# Reshaping a minibinder against an XRE family regulator

The starting design is a 78-residue minibinder that sits against an XRE family transcriptional regulator from Burkholderiaceae, mainly through its first and third helices.

Target sequence: MQTHYLPHEETNQALAAEPRGFTPSPARFLPKEEVAACVTYRDAVRLCWKHRNPRGMTQRTLAEHLDIPASHLSSMLNEEPVDENGKARQDLPARLIDETQRVAGNRGISQWLMRQARLTIMEEVINSQGNL

Starting design: MKKLKISKEEYELILAFLKNFNPELAEMFEYLFTQNESSIIDGDDIISYVDEEGLEEYKKKMDEAYEIMERIYKEAEQ

Here is the predicted structure of the unmutated complex.
Amino acid sequence: MQTHYLPHEETNQALAAEPRGFTPSPARFLPKEEVAACVTYRDAVRLCWKHRNPRGMTQRTLAEHLDIPASHLSSMLNEEPVDENGKARQDLPARLIDETQRVAGNRGISQWLMRQARLTIMEEVINSQGNL
Amino acid sequence: MKKLKISKEEYELILAFLKNFNPELAEMFEYLFTQNESSIIDGDDIISYVDEEGLEEYKKKMDEAYEIMERIYKEAEQ
Repeated sequence: MQTHYLPHEETNQALAAEPRGFTPSPARFLPKEEVAACVTYRDAVRLCWKHRNPRGMTQRTLAEHLDIPASHLSSMLNEEPVDENGKARQDLPARLIDETQRVAGNRGISQWLMRQARLTIMEEVINSQGNL
Repeated sequence: MKKLKISKEEYELILAFLKNFNPELAEMFEYLFTQNESSIIDGDDIISYVDEEGLEEYKKKMDEAYEIMERIYKEAEQ
């Protein structure tokens, strides 16, 4: 790990010893059991919102920070991924993950994505060898 | 060779995350699924065939990254 290199503009690998996504604060990292319980990306986004700080923050406030309509955010945070007409609701665009986590004050979405990246690779290695 | 499979949607989400978390891993992930000569698109899925050495290299780097994240997570719990 090359964690001691401190460039003028910070790079992700140069800050591995102090990564922004993993800055130590008890409220910044969600319990791993709750992250593991998320089945979908929507679940992880909803978990990030659930643990927002301050807890009184409204969806309208987050939507203003994200520069999106509050109705779009409400749709992205809805428990049901499909509306009454059978159409898929929007999910939080990937470009907004960092700001959502910054405003909400936790890294739940990043925690879930890292877990998914590992599980996807392990699942395909275990599963695919025997079927061909 | 080993066959890997991921949906396009999940690939894009993970790649976007990795580019910010660990650019070296992002580059390896991108190579593993979309940049090598054996990758193909099958509907909503990306299918890639990799040799065992390439896959083991990626797994070692991914495990290293998980170890770092796990250490940070445990420190935040205290």

All structures and outcomes here are computed predictions, and none comes from an experiment.

On binder helix 1, I14, F17 and F21 cover a hydrophobic stretch of target helix around L113, M114 and A117. Binder E10 and N20 flank them with hydrogen bonds. Binder helix 3 runs from target I121, past R118 and M114, to the loop carrying target F29.

Each round makes replacements in the working design, the best so far, and is compared with it.

## Round 1: L13→P, M69→F, R71→K

Binder L13 touches target Y41 and A94, M69 lies against target Q111 and M114, and R71 has no steady partner. With the replacements, computed binding goes up sharply, and all three carry forward.

P13 meets target Y41 and L113, F69 keeps methionine's partners, and K71 stays free. Binder E10 also reaches target W112. A compact proline and a broad aromatic ring may fit these surfaces better, but their contributions are not separated.

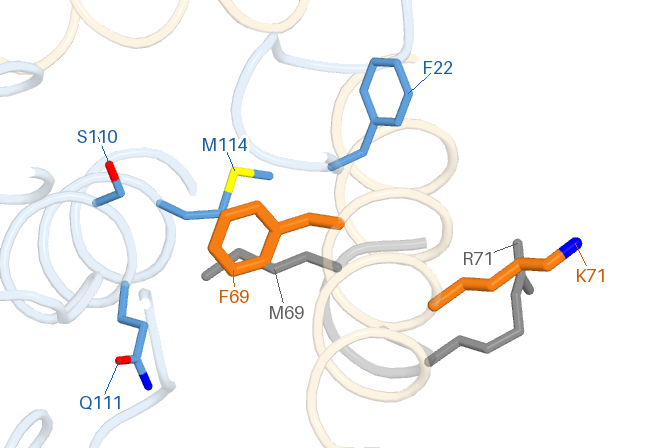
M69→F and R71→K near target Q111 and M114, with old side chains gray, new ones orange and target residues blue. Here and below, any dashes link polar atoms that lie close in one sampled model; the text goes by what most predictions agree on, which may be fewer bonds.

## Round 2: Q35→K, A76→E

Binder Q35 makes no lasting contact, while A76 rests on target F29. Computed binding is essentially unchanged, so the working design stays.

The pose shifts, and E76 adds a salt bridge to target R107 while still touching F29. An exposed charge pair may barely repay the cost of displacing water.

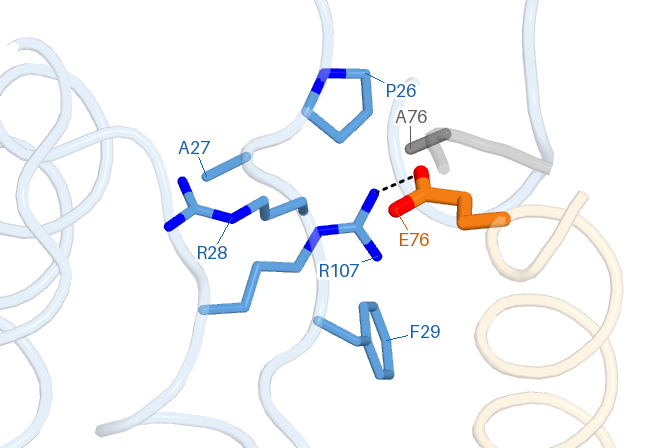
A76→E with target F29 and R107.

## Round 3: N20→K, I40→Y

Binder N20 hydrogen-bonds to target D98, and I40, on strand 2, has no regular target contact. The pair is predicted to weaken binding greatly.

No reliable bound arrangement emerges, so contacts cannot explain the loss.

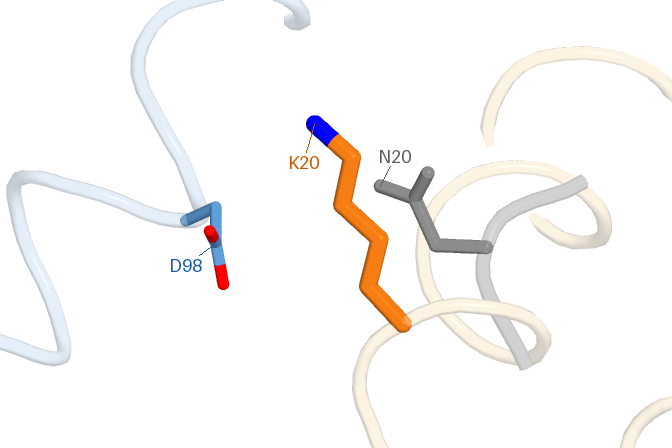
N20→K with target D98.

## Round 4: M1→V, P13→V, P23→F

Binder P13 sits against target Y41 and L113, whereas M1 and P23 lack steady partners. Computed binding falls steeply.

V13 touches the same residues as proline, V1 and F23 stay free, and binder Y73 gains contacts with target K32 and Q111. These contacts leave the drop unexplained, though proline's ring or backbone geometry might matter.

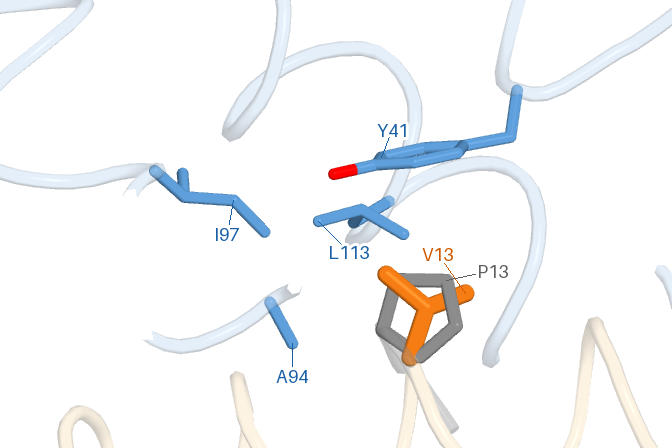
P13→V with target Y41 and L113.

## Round 5: N20→K, I72→L

Binder N20 holds its hydrogen bond to target D98, and I72 grazes target F29. The prediction is much weaker binding.

K20 forms a salt bridge with target D98, and L72 reaches target M1 and F29. Despite other gains, binder I6 leaves target T120 and binder E10 loses its hydrogen bond to target Q116. Both variants with K20 fare badly, suggesting that lysine's length unsettles helix 1 despite its complementary charge.

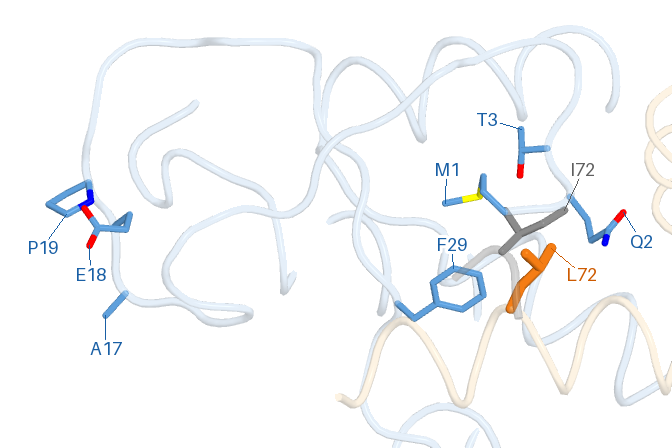
I72→L with target M1 and F29.

## Round 6: T34→E, M62→F, I72→L

Binder T34 has no steady partner, M62 lies on target M114, A117 and R118, and I72 brushes target F29. Computed binding rises greatly, and this becomes the working design.

F62 extends methionine's footprint to target I121, L72 settles onto target F29, and E34 stays free. Binder E10 lies closer against target Q116, although binder F33 leaves I121 and the salt bridge from binder D63 to target R118 disappears. Added hydrophobic contact may outweigh these losses, but no single replacement can take the credit.

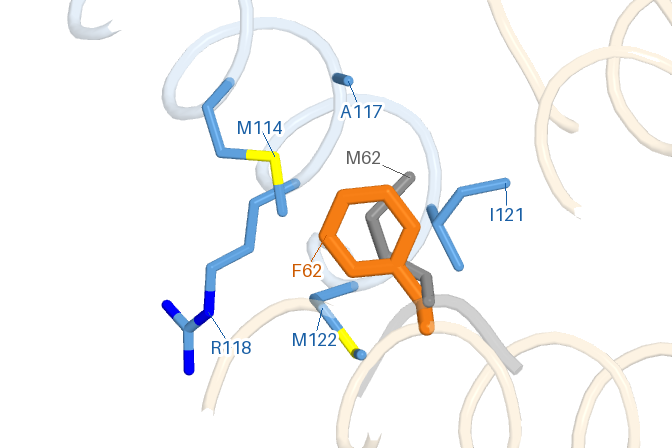
M62→F with target M114, A117, R118 and I121.

## Round 7: F69→V, E70→D

Binder F69 spans target F29, Q111 and M114, and E70 pairs with target K32. Computed binding goes far down.

D70 preserves the salt bridge, but V69 only skims target M114. The likelier cause is that valine cannot fill the space the ring leaves.

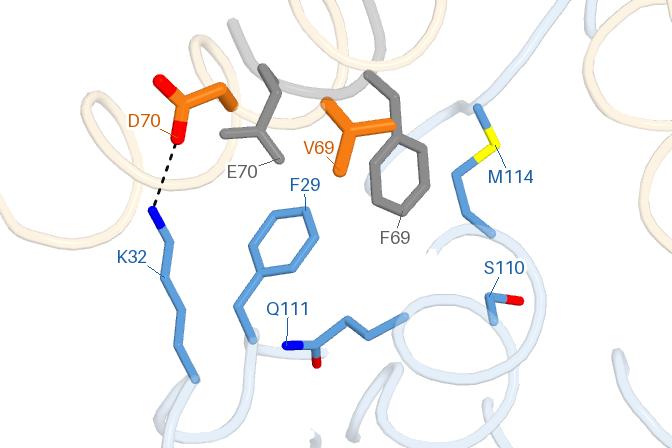
F69→V and E70→D with target F29, K32, Q111 and M114.

## Round 8: F62→M, Y73→V

Binder F62 covers target M114, A117, R118 and I121, while Y73 touches target F29 and K32. These replacements are predicted to strengthen binding, and both enter the working design.

M62 keeps those partners except M114, and V73 keeps target F29, from which binder L72 eases away. Binder Y58 gains a hydrogen bond to target T120, and binder D63 pairs with target R118 again. Flexible methionine may leave room for these polar contacts. Keeping the gain of round 6 evidently does not require F62.

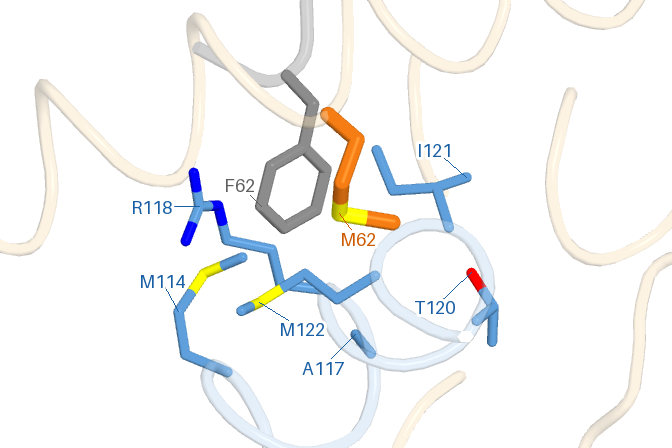
F62→M with target A117, R118, T120 and I121.

## Round 9: P13→L, L72→I

Binder P13 rests on target Y41 and L113, and L72 lightly touches target F29. Restoring their starting residues lowers computed binding sharply.

L13 trades target L113 for A94, and I72 has no steady contact. The pose shifts, with binder I14 also leaving L113 and binder Y58 losing its hydrogen bond. Leucine may hold helix 1 away from target L113.

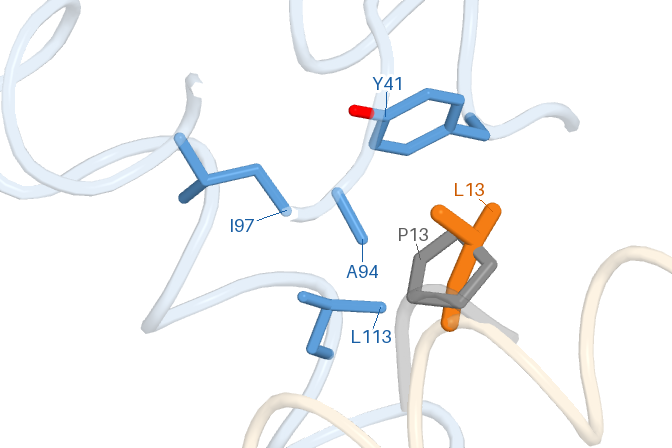
P13→L with target Y41, A94 and L113.

## Round 10: P13→L, M62→F

Binder P13 contacts target Y41 and L113, and M62 contacts target A117, R118 and I121. A large fall in computed binding follows.

L13 again swaps target L113 for A94, F62 loses target R118, and binder Y58 gives up its hydrogen bond. Since F62 is compatible with the gain in round 6, suspicion falls more on leucine.

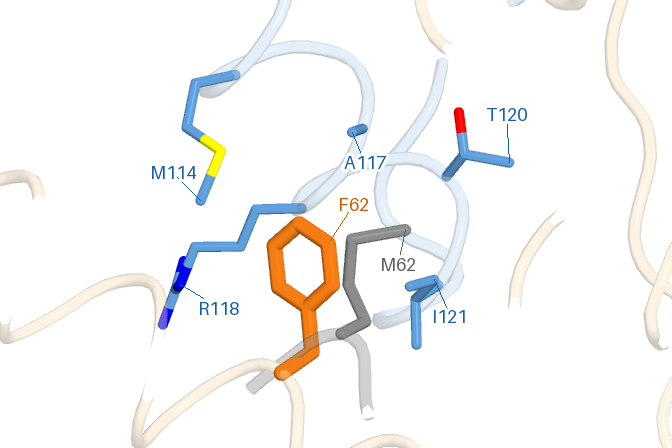
M62→F with target A117, R118 and I121.

## Round 11: M1→I, N20→L, F69→S

Binder M1 grazes target L132, N20 bonds to target D98, and F69 covers target F29, Q111 and M114. Binding is predicted to be far weaker.

I1 has no steady partner, L20 meets target D98 with a side chain unable to hydrogen-bond, and S69 scarcely reaches target M114. Covering a charge with hydrocarbon and removing the ring could both be costly.

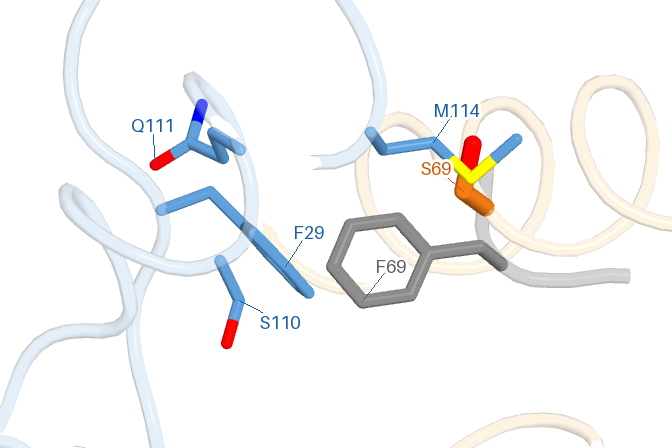
F69→S with target F29, Q111 and M114.

## Round 12: M62→E, F69→E

Binder M62 lies on target A117, R118 and I121, and F69 on target F29, Q111 and M114. Computed binding drops heavily.

The binder cannot be placed with confidence, leaving no contacts to interpret. Burying negative charges against this largely hydrophobic surface is plausibly too expensive, even near an arginine.

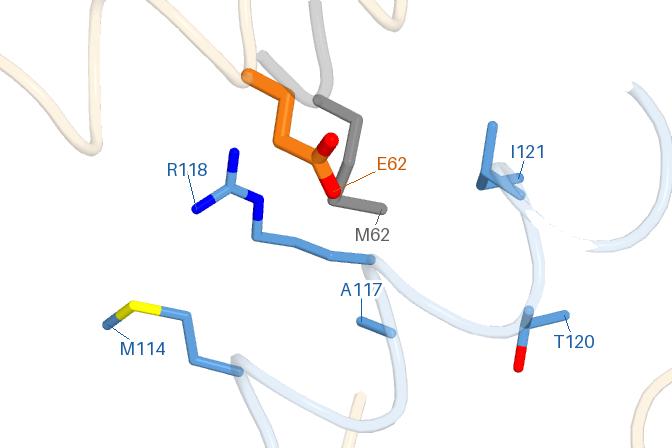
M62→E with target A117, R118 and I121.

## Round 13: E10→R, E70→D, V73→A

Binder E10 lies against target W112 and hydrogen-bonds to Q116, E70 pairs with target K32, and V73 touches target F29. Together the replacements send computed binding far down.

Those partners all remain, and R10 adds a hydrogen bond to the backbone of target V39. However, binder F33 loses its contact with target T120, and binder Y58 its hydrogen bond there. Accommodating arginine may disturb that region, though the shorter side chains could also contribute.

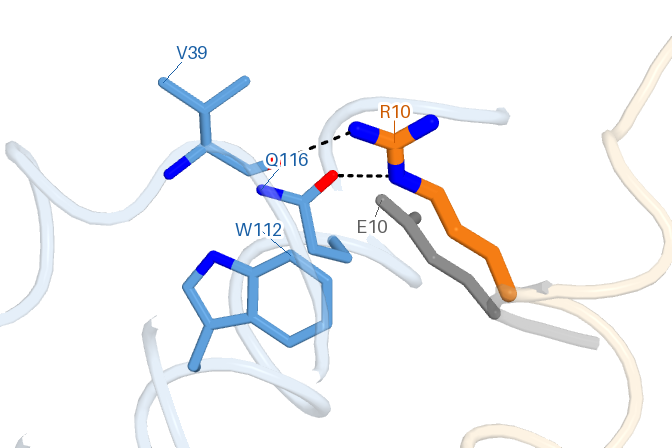
E10→R with target V39, W112 and Q116.

## Round 14: F21→Y, F69→V, V73→Y

Binder F21 touches target M114, F69 spans target F29, Q111 and M114, and V73 meets target F29. This set is predicted to weaken binding severely.

In a shifted pose, Y21 keeps target M114, and Y73 adds target K32 and a hydrogen bond to Q111. V69 merely brushes target F29. As in round 7, the missing ring is a likely cause, and the gains nearby do not compensate.

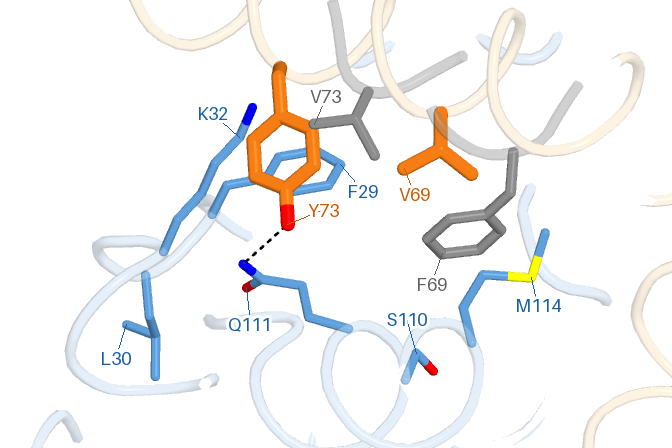
V73→Y and F69→V with target F29, K32, Q111 and M114.

## Round 15: K2→M, P13→L, D63→L

Binder K2 skims target S128 and L132, P13 sits on target Y41 and L113, and D63 pairs with target R118. Computed binding goes down by a wide margin.

M2 finds target V125, and L63 exchanges the salt bridge for contact with target M122. L13 again moves to target A94, while binder I14 leaves target L113 and binder E10 fits less closely against target W112 and Q116. The pattern suggests that leucine seats helix 1 poorly, although the lost salt bridge may matter too.

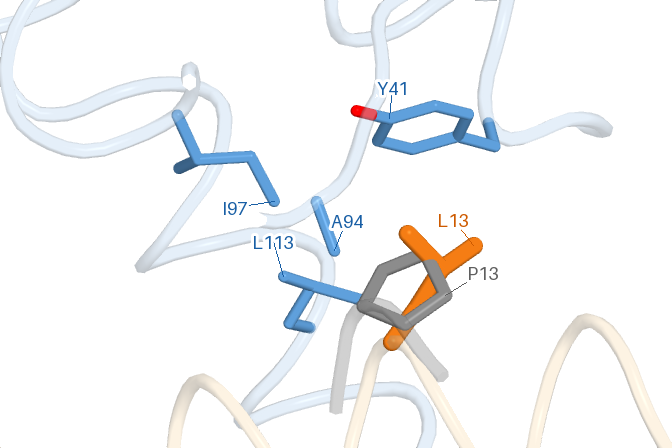
P13→L with target Y41, A94, I97 and L113.

## Round 16: A16→E, F69→D, A76→L

Binder A16 just reaches target A94, F69 covers target F29, Q111 and M114, and A76 rests on target F29. Predicted binding weakens greatly.

The pose changes, placing E16 on target A94, L76 on target P26 and D69 in a salt bridge with target R107. That charge pair appears to be a poor substitute for the aromatic contacts.

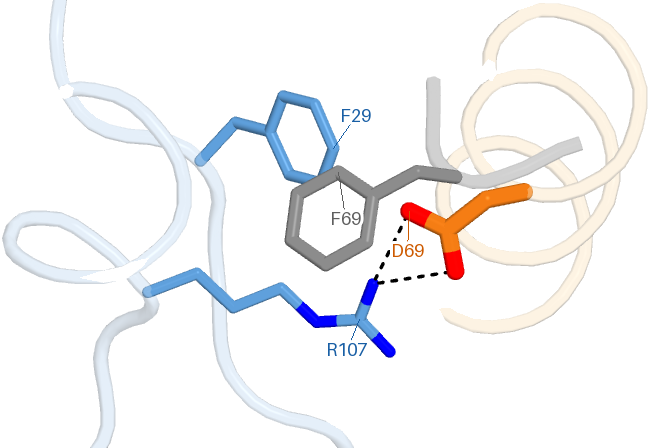
F69→D with target F29 and R107, the old binder overlaid on the new pose.

## Round 17: K5→L, E10→V

Binder K5 forms a salt bridge with target E123, and E10 engages target W112 and Q116. Computed binding goes down, though less steeply than in the preceding round.

The binder shifts, with L5 touching target M122 and V10 retaining only target W112. Neither side chain can make its predecessor's polar interaction, which probably contributes to the loss.

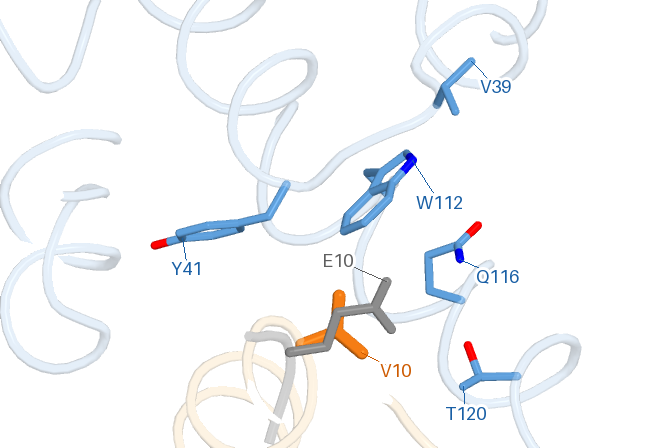
E10→V with target W112 and Q116.

## Round 18: I14→L, K59→D

Binder I14 nestles against target L113, Q116 and A117, and K59 lies along target I121. The result is a large decline in computed binding.

L14 keeps the same partners, but D59 hardly reaches target I121, and binder E10 loses its hold on target Q116. Leucine's different branching may disturb that neighbor, while aspartate lacks lysine's long hydrocarbon stem.

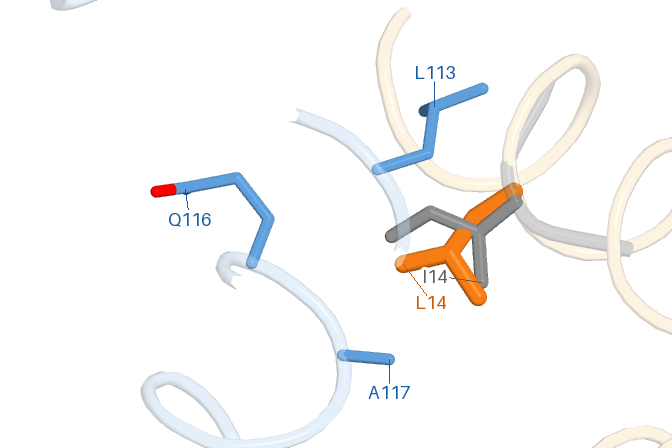
I14→L with target L113, Q116 and A117.

## The final design

The best design overall is the one from round 8. It differs from the start by L13→P, T34→E, M69→F, R71→K, I72→L and Y73→V. Its interface is confidently modelled, and its computed binding is far stronger than the starting design's.

Final design: MKKLKISKEEYEPILAFLKNFNPELAEMFEYLFEQNESSIIDGDDIISYVDEEGLEEYKKKMDEAYEIFEKLVKEAEQ

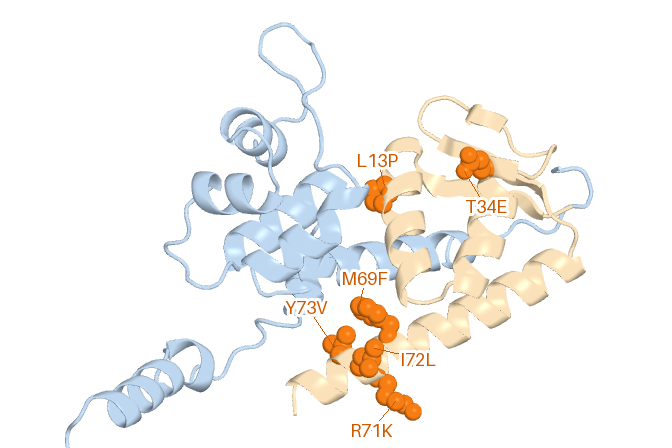
The whole final complex, with the target pale blue, the binder pale orange and side chains that differ from the start as orange spheres.

## What this target wants from a binder

The predictions favor close hydrophobic coverage of target L113, M114, A117 and I121, extended to target Y41 and F29. On binder helix 1, this means proline at 13, alongside I14, F17 and F21. On binder helix 3, it means phenylalanine at 69 bridging target F29, Q111 and M114, a hydrophobic residue such as methionine at 62, and support from Y66 and V73. Positions 13 and 69 have the most consistent evidence, although every replacement is tested in combination with others.

Around this core, the favored design pairs binder E10 with target Q116, N20 with target D98 and Y58 with target T120 through hydrogen bonds. Binder K5, D63 and E70 form salt bridges with target E123, R118 and K32, respectively.

The predictions disfavor binders with leucine or valine at 13, small or acidic residues at 69, glutamate at 62, lysine or leucine at 20, and arginine or valine at 10. They favor preserving the fit of the core over adding a salt bridge or hydrogen bond at its edge.